Nanobody edits against an AsnC/Lrp ligand-binding domain

The target is a protein containing the ligand-binding domain of the AsnC/Lrp family of transcription regulators, and the sequence used may be just one domain of it. The binder is a nanobody of 113 residues. Each chain is numbered sequentially, so binder positions do not follow an antibody numbering scheme.

Target sequence: MAQAYVLLKVTPGYERNIVKELKDLPEVEDINELYGEWDIITKASVERIEDLDALLSEKMRKIEGVTLTSTMIVAEYKY

Starting nanobody: QVQLQESGGGLVQPGGSLRLSCAASGTSDLRYLAGWYRQAPGKERELVASINRYGGTRYAESVEGRFTISRDNVKNTLYLQMNSLKPEDTAMYYCRDYRKNSWGQGTQVTVSS

Computed backbone of the complex, before any changes:
């Protein structure tokens, strides 16, 4: 299992539709709208790392109004 | 201690139905991303269905149209309605809490004439 946070920049006025479409993605655990440089952060879980690439390229980036994404894979680090 | 407990398995004839339940207790939480997996003898565990916090669902191709995942957030309970059961559906069925990456002990489903 791999988990990632995805930051999204969006075209102004598309926020509600983008959030609605993200909610329909079964890999999505959580969605938050943000103030600042980025507009939305979402957390997703996939079975394999290659499934994350498909989620990003085939689904998230295809949503109308998404202009940029940045992906941070969750590290499995123990102190 | 078991914090996810599956129930509702059993022996059923082909074409029959079963409803599986998974009750969460303690720190387990099925109100976020949660799912059902199954493992047949000699096979790897596979995803059957999942449901996200917002109600978005995913199904394995082999069960789509026959199985329905649902959840009761008040009871912190996950369900799997299994219709039109086939011998190929015979497996141990497991509940998963994705946030904790934890599993129940499983409930056996056997489809045999």

The site on the target runs from helix residues K23 and D24, through a loop of L25, P26, E27 and V28, into strand residues E29, D30 and I31. It also takes in M1, Q3, S45 and E47, and is largely acidic. All structures here are models, and every verdict on binding is a prediction drawn from scoring the modeled interface. Each round edits the baseline, the best design so far, which at first is the starting nanobody.

Round 1. N52V, in CDR2, is predicted to weaken binding. The binder's N52 hydrogen-bonds to the backbone of target K23, L25 and V28 and rests against P26, whereas the valine variant cannot be placed on the target with confidence. Valine is similar in size but has no polar side-chain atoms, so losing those bonds is the likely cause. N52 stays.

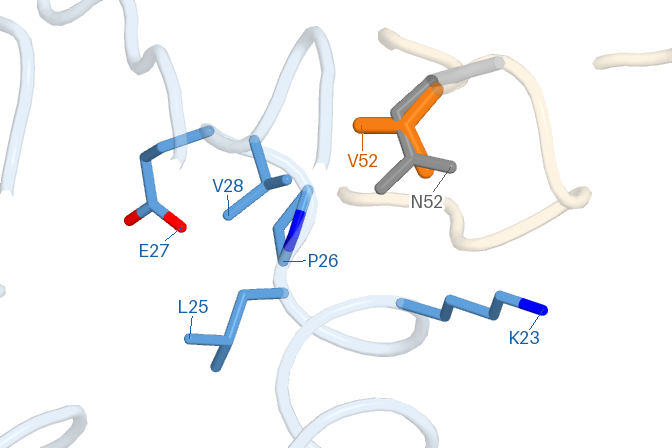
N52V laid onto the baseline pose near target K23, L25, P26 and V28, with the old side chain gray, the new one orange and target residues blue. The close-ups each come from a single predicted structure, whose polar contacts are dashed; the description keeps to bonds found in a majority of the models.

Round 2. With R99K in CDR3, computed binding goes down. The binder's R99 only grazes target E29, and lysine keeps the positive charge, yet the variant has no reliable pose. So faint a contact does not explain the result. The edit is dropped.

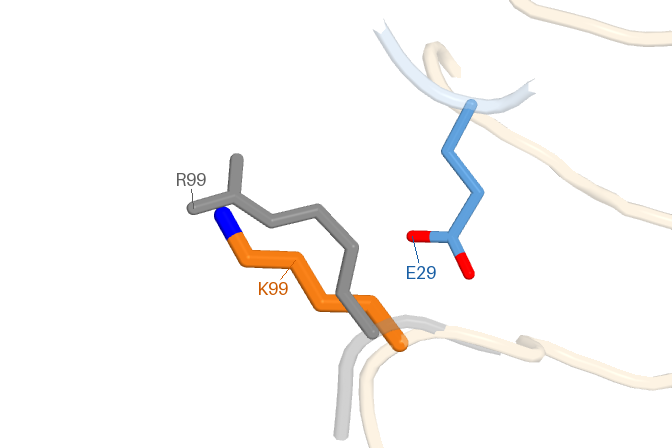
R99K beside target E29.

Round 3. R58Y, in CDR2, is predicted to be strongly beneficial. Both the old and the new side chain lie against target P26, so the difference probably comes from the quality of that contact. An aromatic face stacks well on a proline ring and is less flexible than arginine, which makes no salt bridge here. Y58 enters the baseline.

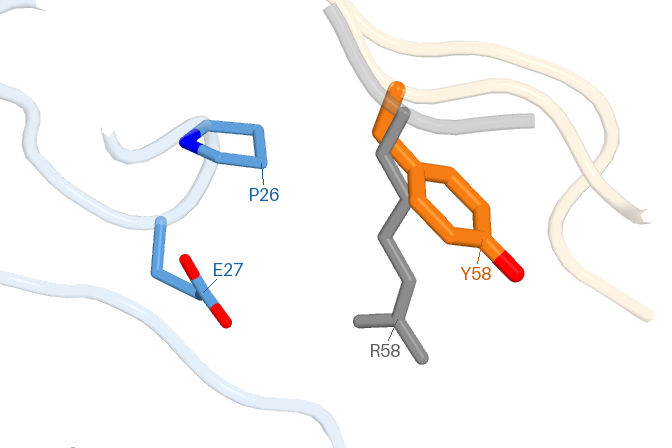
R58Y with target P26 and E27.

Round 4. Y54M and Y58G together, both in CDR2, are far inferior by the score. In the baseline, the binder's Y54 packs against target K23, D30 and I31 and hydrogen-bonds to D30 and the I31 backbone, while Y58 covers P26. The variant finds no dependable binding position. Two aromatic rings disappear at once, and their shares of the loss cannot be separated. Both tyrosines stay.

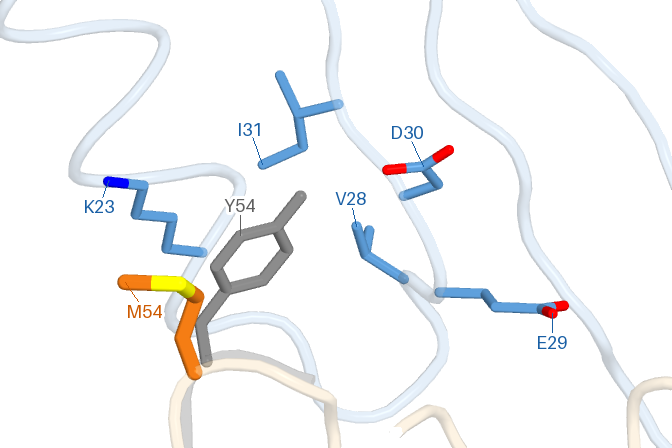
Y54M laid onto the baseline pose, with target K23, D30 and I31.

Round 5. L33K, in CDR1, is predicted to strengthen binding. Leucine only packs against target E29. Lysine keeps that contact and adds hydrogen bonds to the target's S45 side chain and the backbone of P26 and S45. Its hydrocarbon stem seems to stand in for leucine while its amine reaches oxygen atoms on this acidic surface. Elsewhere, the binder's framework L47 gains packing on target E47, and the binder's R96 loses its salt bridge to that glutamate. K33 joins Y58 in the baseline.

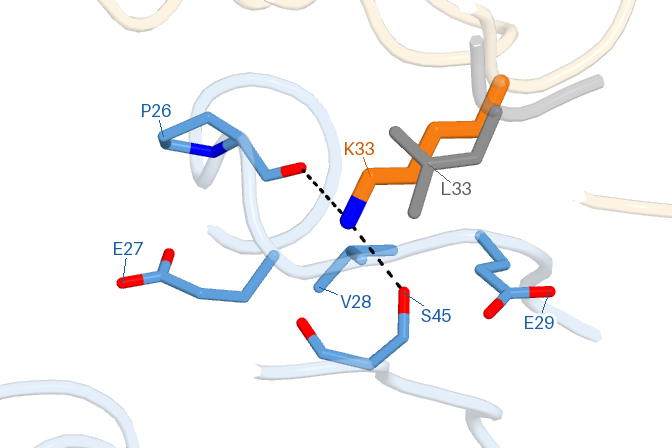
L33K among target P26, E29 and S45.

Round 6. G56Y in CDR2 with R96M in CDR3 is computed to be highly unfavorable. The binder's G56 skims target K23, D24 and P26, and tyrosine there packs on D24. Methionine at 96 lies against target M1, as arginine does. Meanwhile the binder's N52 loses its hydrogen bond to the target's V28 backbone. A bulky ring at 56 may disturb the CDR2 loop, though neither edit is tested alone. The baseline is unchanged.

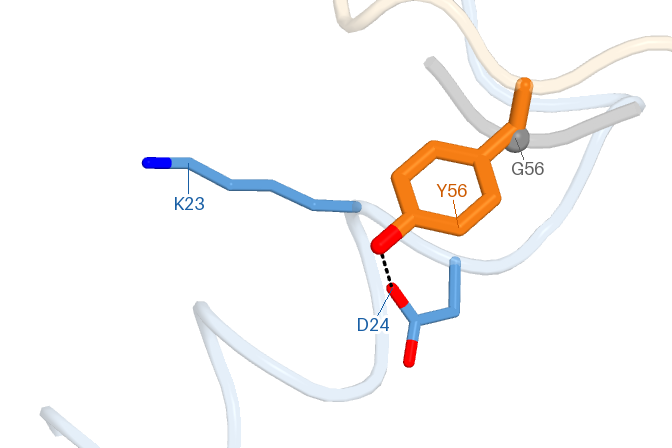
G56Y next to target K23 and D24.

Round 7. For Y54A in CDR2 plus Y98F in CDR3, computed binding goes down sharply. The binder's Y54 has been packing on target K23, D30 and I31 and bonding to the I31 backbone, and Y98 on target M1. No trustworthy pose remains. Alanine removes a whole ring and phenylalanine only a hydroxyl, which makes position 54 the likelier cause without proving it. Neither edit is kept.

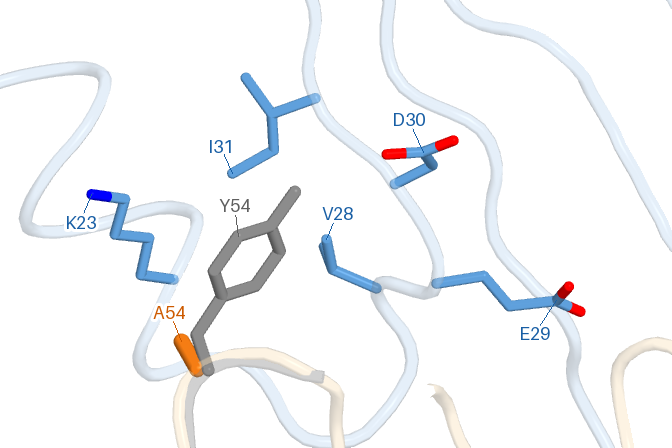
Y54A laid onto the baseline pose, facing target K23, D30 and I31.

Round 8. The CDR2 pair G56Q and T57D is predicted to be severely deleterious. Both original residues sit at the fringe of target P26, with G56 also near K23 and D24, and the variant's placement is uncertain. Glutamine could crowd the loop, or aspartate could be repelled by the acidic site, but the contacts settle neither idea. The pair is discarded.

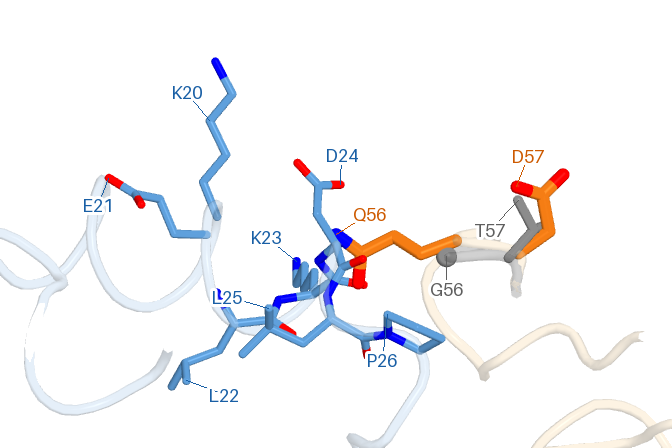
G56Q and T57D laid onto the baseline pose along target K23, D24, L25 and P26.

Round 9. Y54D, in CDR2, is predicted to weaken binding greatly. The model no longer settles on a convincing complex. Aspartate is too short to reproduce the ring's packing on target K23, D30 and I31, and it would bring a negative charge close to D30. Either could contribute, and this single edit shows how much depends on position 54. Y54 stays.

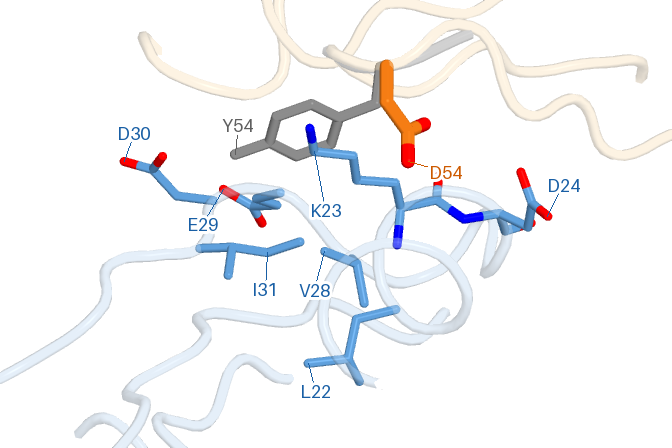
Y54D laid onto the baseline pose near target K23, D30 and I31.

Round 10. S50L with T57S, both in CDR2, is markedly inferior by the score. Leucine turns a glancing contact with target P26 into real packing, while position 57 remains marginal. The binder's Y54 gains contact with target V28, and R96 regains its salt bridge to target E47. However, the binder's K33 loses its bond to the P26 backbone, and the binder's Y37 and L47 stop packing on E47. The larger leucine may win its own contact by displacing others. The baseline holds.

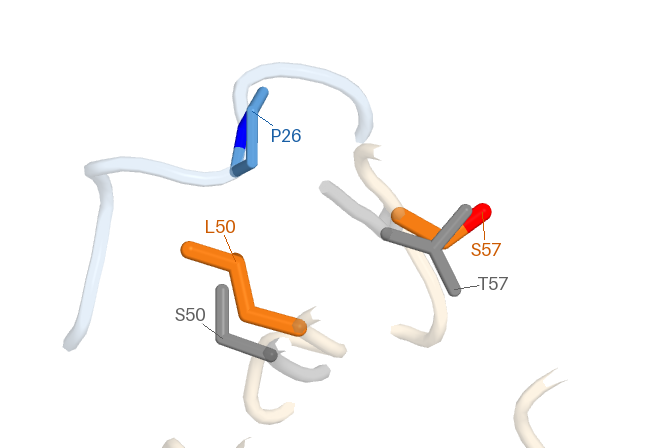
S50L and T57S around target P26.

Round 11. T57F, in CDR2, is predicted to be neutral. Phenylalanine, like threonine, only brushes target P26. The position appears to have room for a ring but little target surface to offer it. The edit is not carried forward.

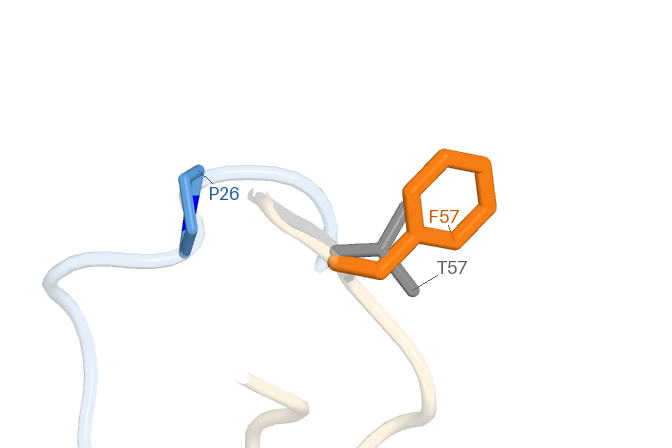
T57F near target P26.

Round 12. With Y54F in CDR2 and R96F in CDR3, computed binding is about level. F54 keeps the packing on target K23, D30 and I31 but cannot hydrogen-bond to the I31 backbone. F96 takes over arginine's contact with target M1. The binder's Y32 now packs on and hydrogen-bonds to target E29, and its Y98 reaches target S45, so gains may be offsetting a loss. The baseline stays as it is.

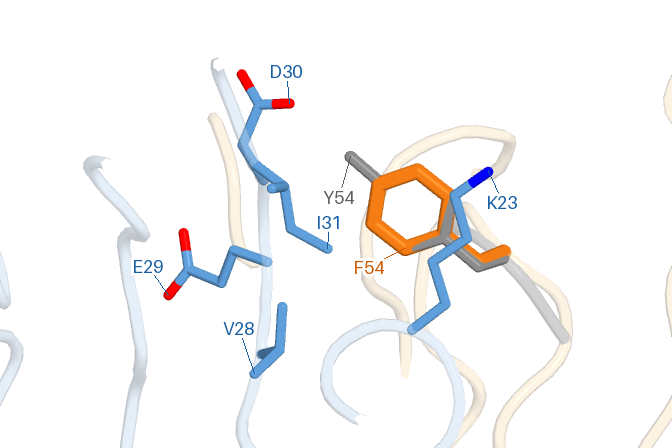
Y54F with target K23, D30 and I31.

Round 13. Y98L, in CDR3, is computed to be unfavorable. Tyrosine packs on target M1, whereas leucine makes only passing contact with M1, E29 and E47. The binder's K33 picks up packing and a backbone bond at target E27, and R96 pairs with target E47, but the binder's L47 loses its hold there. The broad ring probably covers M1 better than a branched chain can. Y98 is retained.

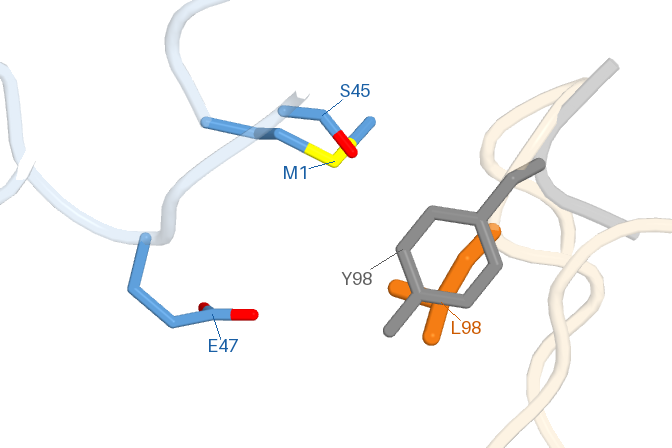
Y98L near target M1, S45 and E47.

Round 14. Y54F, in CDR2, is predicted to be deleterious. The ring still packs on target K23, D30 and I31, but the hydrogen bond to the I31 backbone goes with the hydroxyl. The loss is milder than with aspartate, suggesting that ring and hydroxyl both contribute. It also implies that R96F compensates for this edit in round 12. Tyrosine remains in place.

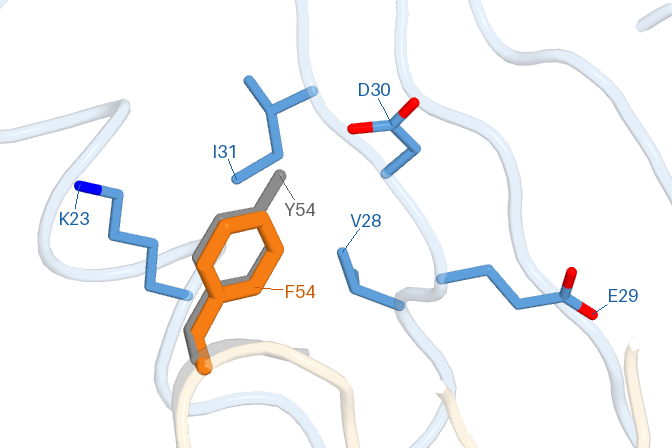
Y54F against target K23, V28, D30 and I31.

Round 15. After R53E in CDR2, computed binding goes down steeply. The binder's R53 forms a salt bridge with target D30. With glutamate the nanobody shifts its pose, and the new side chain is left just within reach of target K9. Turning an attractive charge pair into a repulsive one plausibly drives the move. R53 stays.

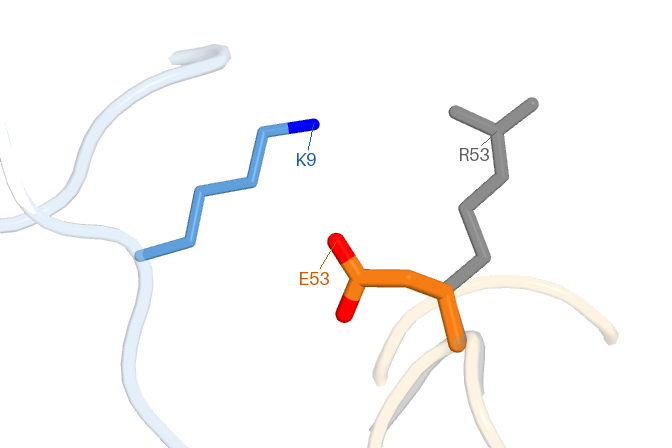
R53E near target K9, with the baseline binder laid onto the new pose.

Round 16. K33P in CDR1 combined with Y54F in CDR2 is predicted to weaken binding greatly, and the pose becomes unreliable. Proline cannot supply lysine's hydrogen bonds to target P26 and S45 and may distort the binder's backbone, while F54 lacks the bond to target I31. Y54F alone costs less, so K33P probably adds substantial harm. Both edits are set aside.

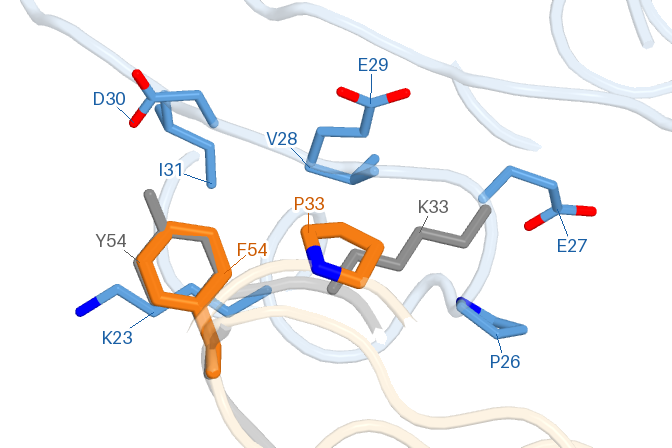
K33P and Y54F with target P26, E29, D30 and I31.

Round 17. G56A with T57S, both in CDR2, is predicted to be beneficial. Where glycine only skims the surface, alanine packs against target D24 and P26. Serine at 57 stays at the edge of P26, as threonine does. A methyl group may fill a shallow gap that suits the larger side chains of rounds 6 and 8 less well, although all three rounds include a second edit. A56 and S57 both enter the baseline.

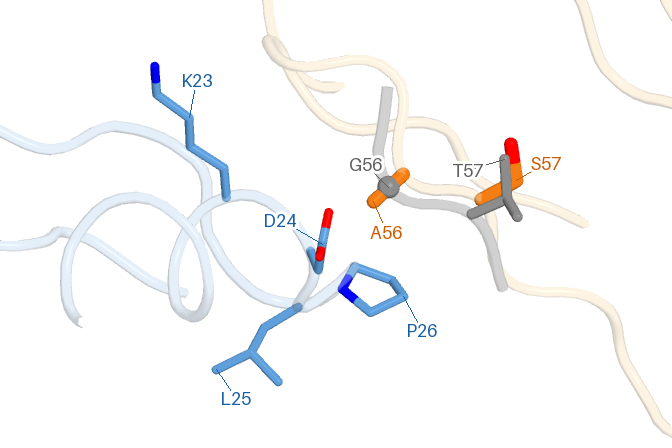
G56A and T57S beside target K23, D24 and P26.

Round 18. S28V, in CDR1, leaves computed binding essentially unchanged. Neither serine nor valine makes lasting contact with the target, which fits the neutral result. The edit is not kept.

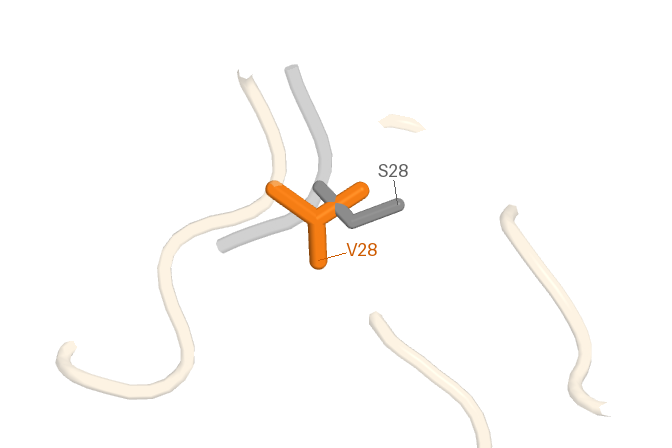
S28V, with no target residue close enough to be drawn.

The best design overall is the baseline from round 17, carrying L33K, G56A, T57S and R58Y. It is far superior to the start by the score, and its interface is modeled with confidence.

Final nanobody: QVQLQESGGGLVQPGGSLRLSCAASGTSDLRYKAGWYRQAPGKERELVASINRYGASYYAESVEGRFTISRDNVKNTLYLQMNSLKPEDTAMYYCRDYRKNSWGQGTQVTVSS

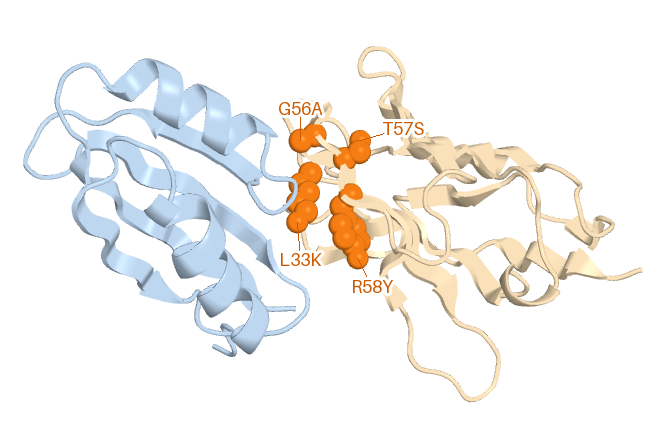
The whole final complex, with the target pale blue, the binder pale orange and the side chains that differ from the start as orange spheres.

The predictions favor a binder whose CDR2 grips the target from K23 to I31. They favor asparagine at binder position 52 for the backbone of target K23, L25 and V28, and arginine at 53 for target D30. Tyrosine suits 54, where the ring packs and the hydroxyl, in the final model, bonds to target D30 and the I31 backbone. Target P26 is best served by an aromatic ring at binder position 58, apparently helped by a small alanine at 56.

Beyond CDR2, the models prefer lysine at 33, reaching target E29 and S45, and tyrosine over leucine at 98, against target M1. The framework's Y37 and L47 hold target E47, though neither is edited, and a salt bridge from binder R96 to E47 appears dispensable. Binder positions 28 and 57 show some tolerance, while R99 is best left alone despite its slight contact.

The predictions argue against acidic residues at binder positions 53 and 54, and against removing the hydrogen-bonding groups at 52 and 54. On the less certain evidence of paired edits, they also disfavor proline at 33 and bulky side chains at 50 or 56, where a new contact comes with the loss of established ones.